# Exploring a nanobody interface with ribosomal protein bS6

The target is small ribosomal subunit protein bS6 from Eubacteriales: MNQYEIALVVSAQLTDEDRAAVVEQVKNYIVKYEGTIVEVEEWGKRRLAYEIRKQNEGYYYFIKAQSNPTMPVELEKNLRIMMETVLRYLIVREGE

The starting binder is a 112-residue nanobody: EVQLVESGGGLVQAGGSLRLSCVASGITSLSPSMAWYRQPPGNERDWVATIHDDLKLYADSVKGRFTVSRDNAKNTLYLQMNSLEPEDTATYYCWDSERRIWGQGTLVTVSS

Modelled complex:
């Protein structure tokens, strides 16, 4: 059982409601792949270090989850085909 | 050979409606993530709507007016466009996010 942090940058072109729906869908994938949500931290709208899909701002979310190592592999398969709405993601195993 | 073919575009007056279709051929099923984009004349291609599994997401400018849907039995993606405005004038493209292929586009012209 490992601890992971999933960083998401979600498009500012979405409404607040749709951004919340994107985050819920990511949490649903984590649970589908037998992960447990520990914490969800919302950092709000931030300027991006560089332009992504013609956007200079995005909404940052950090999800902490516990799972076996297969969860992040399966989650990434879903995240990489959501790039219209999830501008960037990073999955990090905590504590190494 | 996998191809996406859009249809349903045309000339419509402001306030009108159109339904666009995107038929996928050369495959047995649509990808879980499909999208609509549009390119206004002289401008860059902009994202309009995405369907990912059961999740439907829209650009703020079209939310409430446009609905994306699909019929997996017909390998067809739809975009229902209501309350059309002149700024919706564009060539509309179907996009398969998994296969990374575009359709040829269908022109929508909204007149005032």
């Amino acid at each position: 059982m490992n601890q992971y942090e999933i960083a998401l940058v979600v498009s500012a072109q979405l409404t607040d409601e749709d951004r919340a729906a994107v985050v819920e869908q990511v949490k649903n994938y984590i649970v589908k792949y037998e992960g447990t949500i520990v914490e969800v931290e919302e950092w709000g709208k931030r300027r991006l270090a560089y332009e992504i899909r013609k956007q200079n701002e995005g909404y940052y979310y950090f999800i902490k989850a516990q799972s076996n190592p297969t969860m992040p592999v399966e989650l990434e398969k879903n995240l990489r085909i959501m790039m219209e709405t999830v501008l960037r993601y990073l999955i990090v195993r905590e504590g190494e | 050979e996998v191809q996406l073919v859009e249809s349903g575009g045309g000339l419509v007056q402001a306030g009108g409606s159109l339904r666009l279709s995107c038929v996928a051929s050369g495959i047995t099923s649509l990808s879980p993530s499909m999208a609509w984009y549009r390119q206004p004349p002289g401008n860059e291609r902009d994202w309009v709507a995405t369907i990912h599994d059961d999740l439907k997401l829209y650009a703020d400018s079209v939310k409430g007016r446009f609905t994306v849907s699909r019929d997996n039995a017909k390998n067809t993606l739809y975009l229902q466009m209501n309350s059309l405005e002149p700024e919706d004038t564009a060539t509309y493209y179907c996009w398969d996010s998994e296969r990374r292929i575009w359709g040829q586009g269908t022109l929508v012209t909204v007149s005032s």

The site on bS6 combines helices and loops. It offers hydrophobic surface at Leu14, Val22, Tyr29, Ile81 and Met82, alongside charged residues such as Asp18, Lys54 and Glu84. The starting nanobody meets it with all three CDRs and several framework residues. Numbering is sequential along each chain and follows no antibody scheme.

Every structure and outcome here reflects a computational view of the interface, not a laboratory measurement. Each candidate makes a replacement in the reference, meaning the best design so far, and is compared with it. A replacement is carried forward only when its candidate becomes the new reference.

## 1. L55D

Does the L55D candidate gain or lose affinity compared with the starting design?

It is predicted to lose a great deal. Binder Leu55, in CDR2, rests against target Gln25, and with aspartate there the nanobody has no reliable placement. A likely reason is that a short, charged side chain covers this helix poorly and is costly to remove from water.

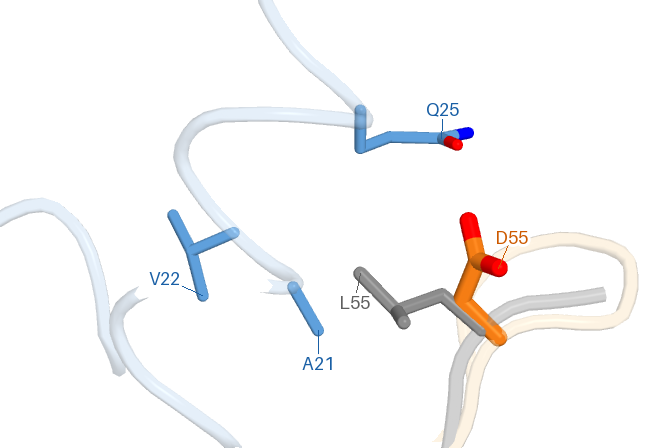
L55D laid onto the earlier design's pose, with the old side chain in gray, the new one in orange and target Ala21, Val22 and Gln25 in blue. These views use one predicted model apiece and draw its polar contacts as dashes; the text counts only contacts that most of the models share.

## 2. L55Y

How is binding affected by L55Y?

Very negatively, in the prediction. Tyrosine could in principle cover target Gln25 as leucine does, but again no convincing complex emerges. With both a small acid and a large aromatic faring badly, the position seems to suit leucine's moderate size and aliphatic shape.

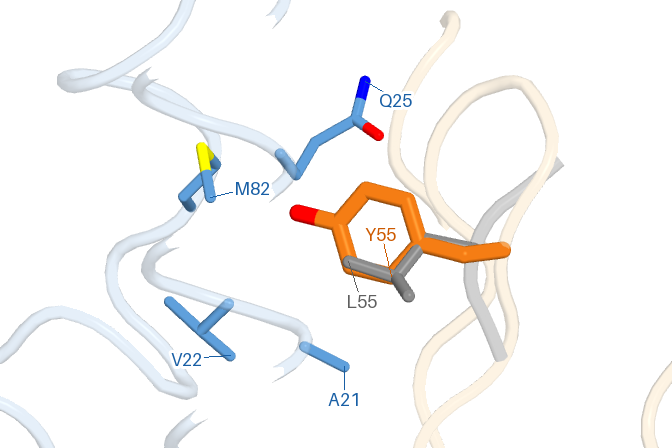
L55Y with target Ala21, Val22, Gln25 and Met82.

## 3. S97G

What is the binding consequence of S97G?

Predicted binding is reduced. Binder Ser97, in CDR3, hydrogen-bonds to target Glu84, whereas glycine only grazes target Ile81. Removing the hydroxyl deprives the carboxylate of a partner, which probably contributes to the loss. Glycine may also loosen the loop.

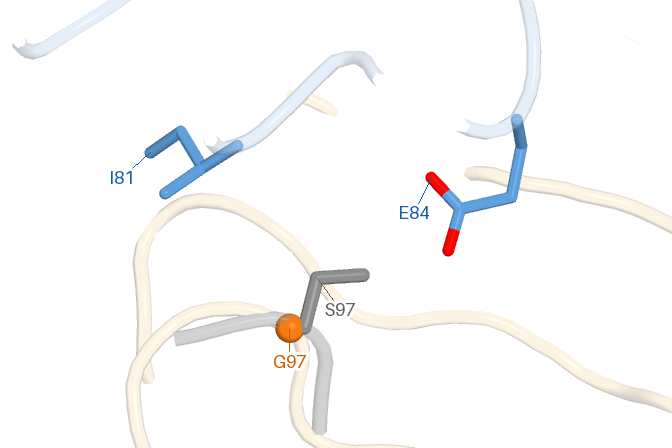
S97G with target Ile81 and Glu84.

## 4. H52K

Does H52K raise or lower affinity relative to the reference?

It sharply lowers the expected affinity. Binder His52, in CDR2, hydrogen-bonds to target Tyr29 and nestles against Tyr29, Ile81 and Met82. The lysine candidate cannot be placed with confidence. Histidine's compact ring supplies both packing surface and a polar edge, a combination that a flexible chain with a charged tip is unlikely to reproduce.

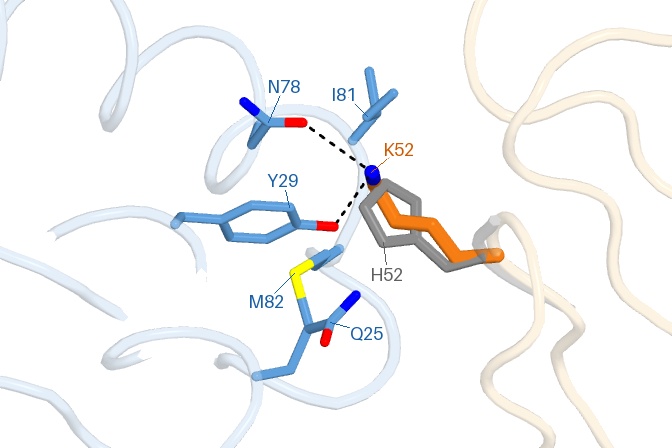
H52K with target Gln25, Tyr29, Asn78, Ile81 and Met82.

## 5. S33P

How does binding respond to S33P?

It is predicted to suffer badly. Binder Ser33, in CDR1, sits against target Ile81 and hydrogen-bonds to its backbone. With proline, the arrangement of the complex becomes uncertain. Proline has neither a hydroxyl nor a backbone NH to donate, and its ring restricts the chain, so it may disrupt both the bond and the local shape.

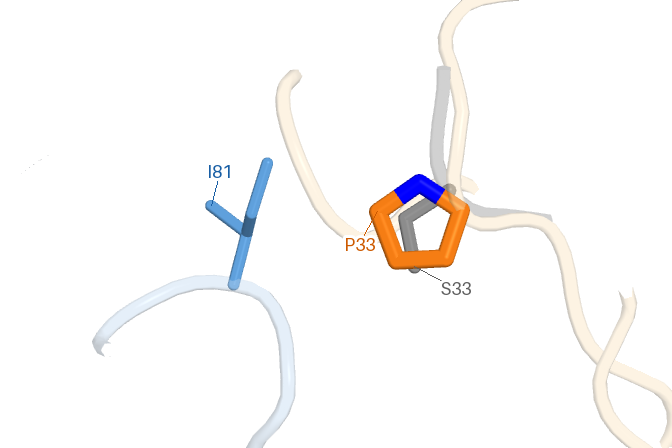
S33P with target Ile81.

## 6. L57I

What does L57I mean for binding?

Predicted binding is enhanced, and this candidate becomes the reference. Binder Leu57, in CDR2, lies against target Asp18, Val22 and Thr85. Isoleucine keeps those contacts and adds target Leu14, while binder His52 gains a backbone hydrogen bond with target Gln25.

Leucine and isoleucine are the same size, but isoleucine branches closer to the backbone. The benefit therefore looks like a matter of shape, with the same hydrophobic bulk fitting this patch better.

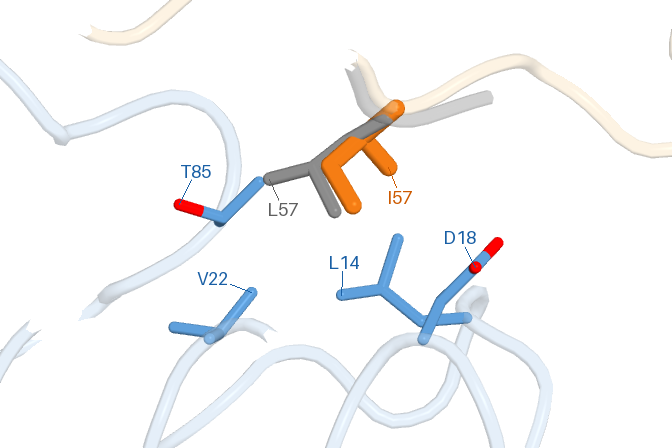
L57I with target Leu14, Asp18, Val22 and Thr85.

## 7. S31H

Does the S31H candidate gain or lose affinity against the new reference?

It loses much of its predicted affinity. Binder Ser31, in CDR1, has no consistent contact with the target, and histidine merely brushes target Ile81. Binder Glu98 gains a salt bridge with target Arg80, but binder Pro32 leaves target Ile81, binder Arg100 leaves target Met83, and the backbone hydrogen bond between binder His52 and target Gln25 disappears. The ring appears to unsettle the interface while adding little itself.

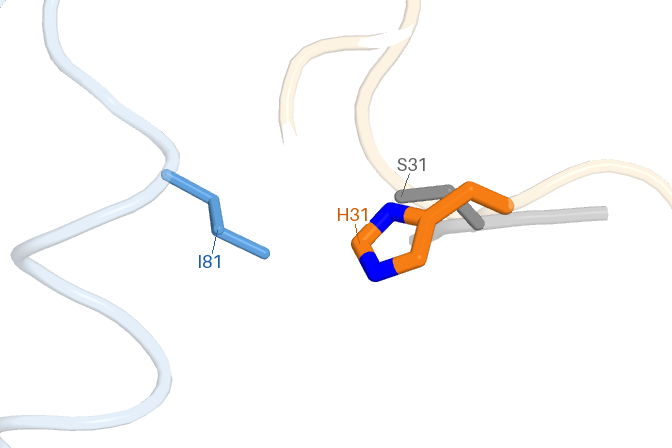
S31H with target Ile81.

## 8. S97V

How is binding affected by S97V?

Negatively, by prediction. In the current reference, binder Ser97 touches target Ile81 and hydrogen-bonds to Glu84. Valine contacts target Ile81 and Met83, but its side chain cannot make that bond.

Contacts also shift elsewhere: binder Asp46 gains a salt bridge with target Lys54, for example, while the same contacts lost with S31H disappear again. The extra hydrophobic surface does not seem to repay these losses.

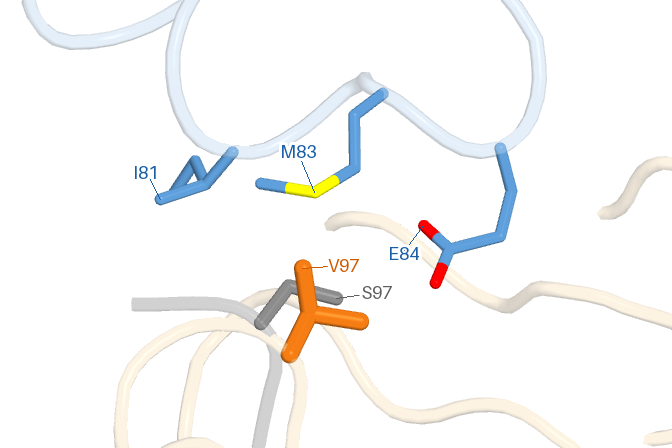
S97V with target Ile81, Met83 and Glu84.

## 9. D54Y

What is the consequence of D54Y for binding?

Modelled binding is weaker. Binder Asp54, in CDR2, makes only glancing contact with target Gln25, and tyrosine finds no lasting partner. The backbone hydrogen bond between binder His52 and target Gln25 is lost too. This suggests that Asp54 helps indirectly, perhaps by supporting the shape of the loop.

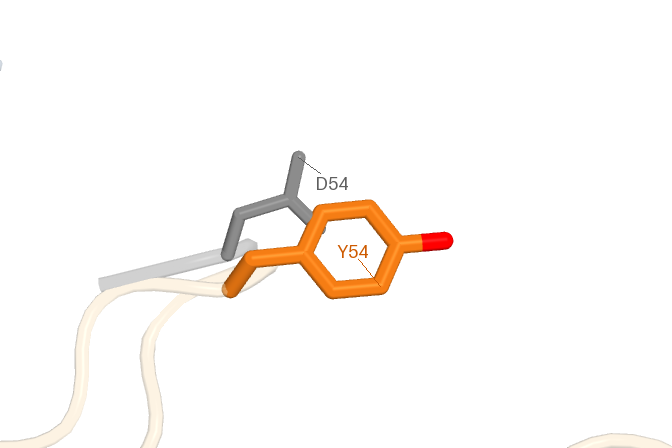
Close-up of the D54Y replacement in the binder.

## 10. S97W

Is affinity gained or lost with S97W?

It is predicted to be lost. Like serine, tryptophan hydrogen-bonds to target Glu84, and it spreads across target Ile81, Met83 and Glu84. Binder Thr50 also gains a bond to Glu84, but binder Trp95 loses its own. Binder Trp47 parts from target Leu14, and binder His52 loses its backbone bond with target Gln25.

Glycine, valine and tryptophan all fall short of serine, suggesting that this position needs a hydrogen-bond donor small enough to leave its surroundings undisturbed.

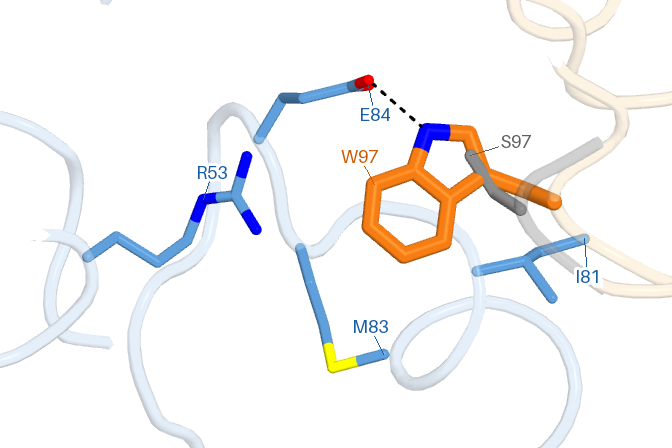
S97W with target Arg53, Ile81, Met83 and Glu84.

## 11. K56P

How does K56P affect binding?

Positively, in the prediction, so it joins L57I in the reference. Neither lysine nor proline at this CDR2 position keeps steady contact with the target. The gains appear in the binder's framework, all with target Lys54: Glu44 packs against it, Arg45 makes a backbone hydrogen bond and Asp46 forms a salt bridge. Binder Leu55 meanwhile loses contact with target Val22.

Proline may hold CDR2 in a useful conformation, although the contacts do not reveal how the effect reaches the framework.

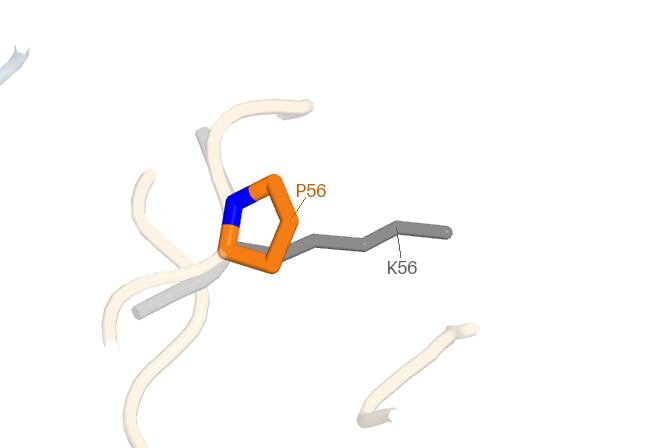
Close-up of the K56P replacement in the binder.

## 12. D53R

What does D53R do to binding?

It greatly reduces predicted binding. Binder Asp53, in CDR2, hydrogen-bonds to target Tyr29. Arginine also bonds to Tyr29 and reaches target Asn78, but it brings a positive charge close to target Lys32. In addition, binder His52 shifts from target Thr85 to Tyr29, and binder Glu98 loses contact with target Ile81. Charge repulsion plausibly outweighs the added hydrogen bonding.

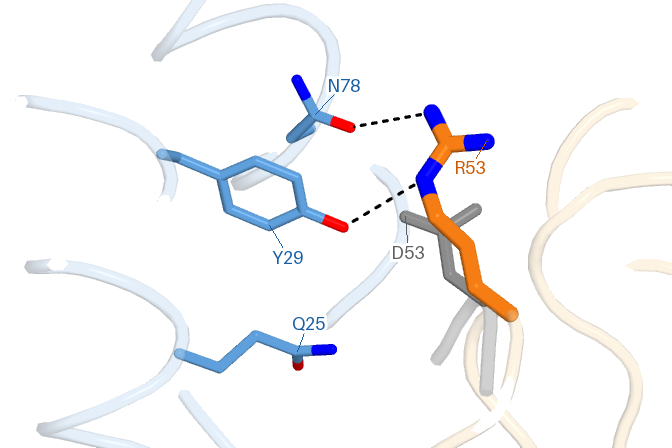
D53R with target Gln25, Tyr29 and Asn78.

## 13. P32I

Does the P32I candidate gain or lose affinity compared with the reference?

It gains predicted affinity, and the replacement is kept alongside K56P+L57I. Binder Pro32, in CDR1, leans on target Ile81, while isoleucine lightly touches target Tyr29, Asn78 and Ile81. Binder Trp47 picks up target Thr85, and binder His52 moves its packing and hydrogen bond from Thr85 to target Tyr29.

Those same shifts accompany D53R, so they do not explain the gain on their own. Replacing proline may let the loop settle more comfortably.

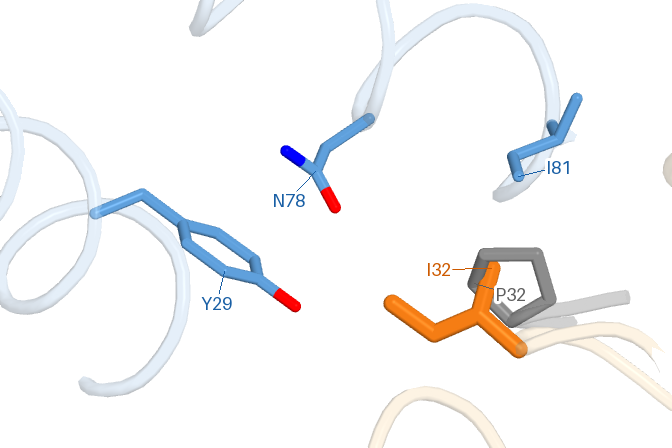
P32I with target Tyr29, Asn78 and Ile81.

## 14. S33R

How is binding affected by S33R?

The computed effect is strongly negative. Binder Ser33 still packs against target Ile81 and bonds to its backbone in the reference, but the arginine candidate has no dependable binding geometry. Where a residue as short as serine reaches the target's backbone, there is probably too little room for arginine.

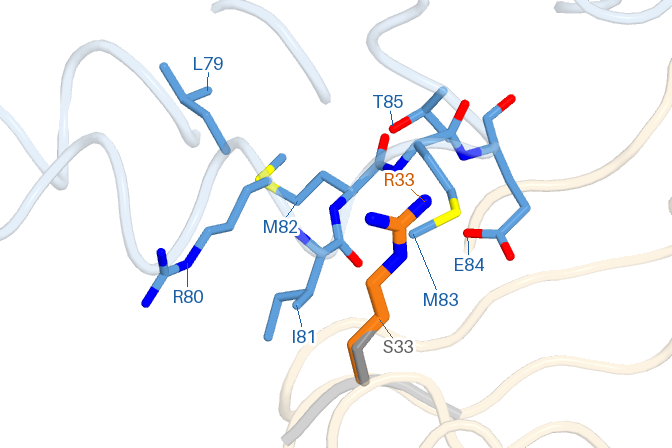
S33R laid onto the earlier design's pose, with the target stretch from Leu79 to Thr85.

## 15. R100W

What is the binding consequence of R100W?

Predicted binding is much weaker. Binder Arg100, in CDR3, only skims target Met83, yet tryptophan leaves the nanobody without a well-defined placement. So light a contact does not explain so large a loss, and an effect on CDR3 conformation is only a possibility.

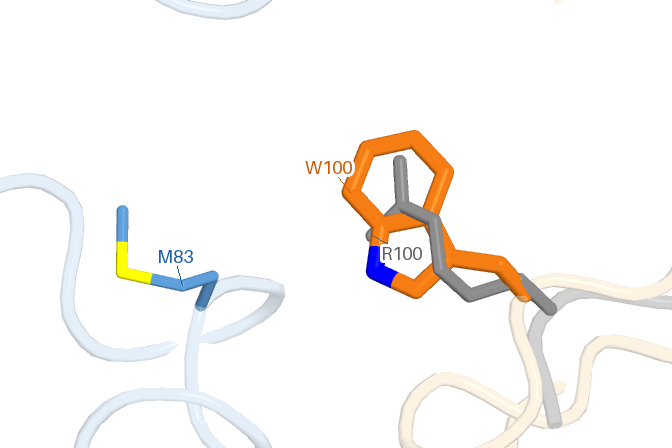
R100W with target Met83.

## 16. S33N

Does affinity rise or fall with S33N?

It is expected to fall. Asparagine preserves serine's packing against target Ile81 and the bond to its backbone, and adds a hydrogen bond to target Glu84. Binder Ala35 also comes against Glu84. However, binder His52 and Asp53 lose their bonds to target Asn78 and Tyr29, respectively, and binder Trp47 leaves target Thr85. Even a modest increase in size here seems to cost contacts elsewhere.

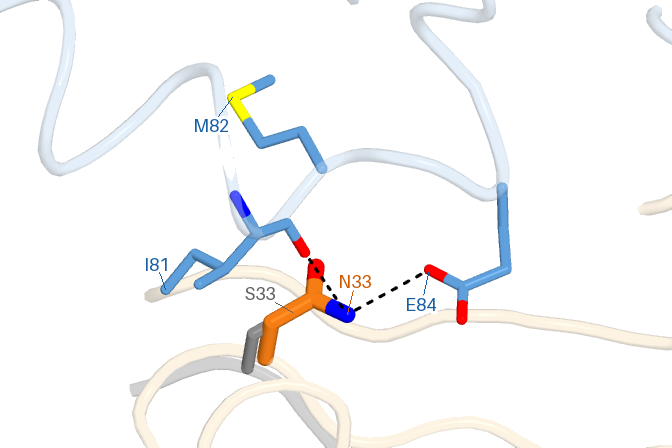
S33N with target Ile81, Met82 and Glu84.

## 17. I57M

How does binding respond to I57M?

It is predicted to drop steeply. Methionine retains binder Ile57's contacts with target Asp18, Val22 and Thr85, but trades Leu14 for Ala21. Binder Lys63 gains a salt bridge with target Glu17, while binder His52 loses its bond to target Asn78.

Of leucine, isoleucine and methionine, only isoleucine reaches Leu14. Its branched shape may fit best, and methionine's flexibility may carry a further cost.

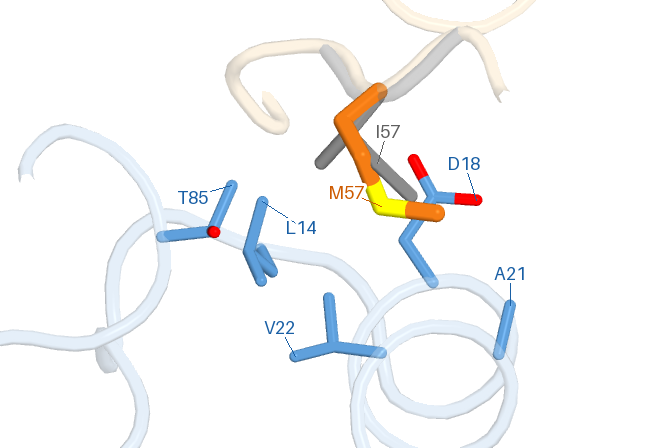
I57M with target Leu14, Asp18, Ala21, Val22 and Thr85.

## The resulting design

The best design is P32I+K56P+L57I, which has a confidently modelled interface and is predicted to bind far better than the starting nanobody.

Its sequence is: EVQLVESGGGLVQAGGSLRLSCVASGITSLSISMAWYRQPPGNERDWVATIHDDLPIYADSVKGRFTVSRDNAKNTLYLQMNSLEPEDTATYYCWDSERRIWGQGTLVTVSS

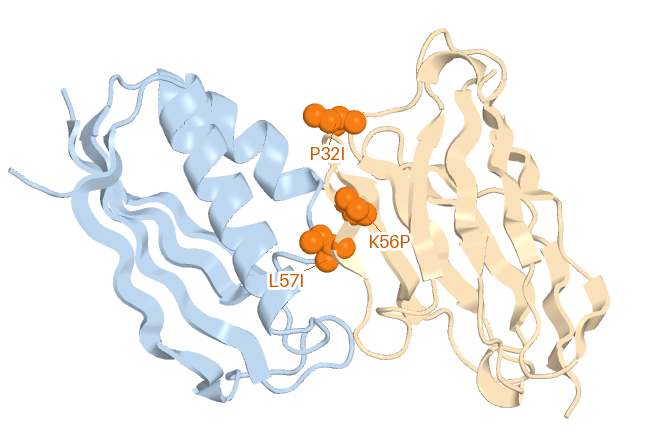
The whole final complex, with the target in pale blue, the binder in pale orange and the side chains of P32I+K56P+L57I as orange spheres.

## What bS6 wants from a binder

The predictions favor a closely fitted CDR2. That means isoleucine at binder position 57 against target Leu14 and Val22, leucine at 55 against target Ala21 and Gln25, and histidine at 52 to combine packing with hydrogen bonding around target Tyr29, Asn78, Ile81 and Met82. At binder position 53, aspartate bonds to Tyr29 without bringing positive charge near target Lys32.

Around target Ile81 and Glu84, they favor small, polar side chains, with serine outperforming every alternative tried at binder positions 33 and 97. Binder Tyr37 and Trp95 hydrogen-bond to Glu84 in the final model, and binder Trp47 covers target Leu14, Glu84 and Thr85. Binder Glu44 and Asp46 pair with target Lys54, and binder Lys63 with target Asp18. These aromatic and charged residues are never replaced, so their importance is inferred from contacts alone.

Positions with little direct contact matter too, with isoleucine favored at binder position 32 and proline at 56, possibly for loop shape. The predictions argue against extra bulk or proline at 33, lysine at 52, arginine at 53, aspartate or tyrosine at 55, methionine at 57, and the aromatic rings tried at 31, 54 and 100. They favor a good fit across the whole interface over any single added contact.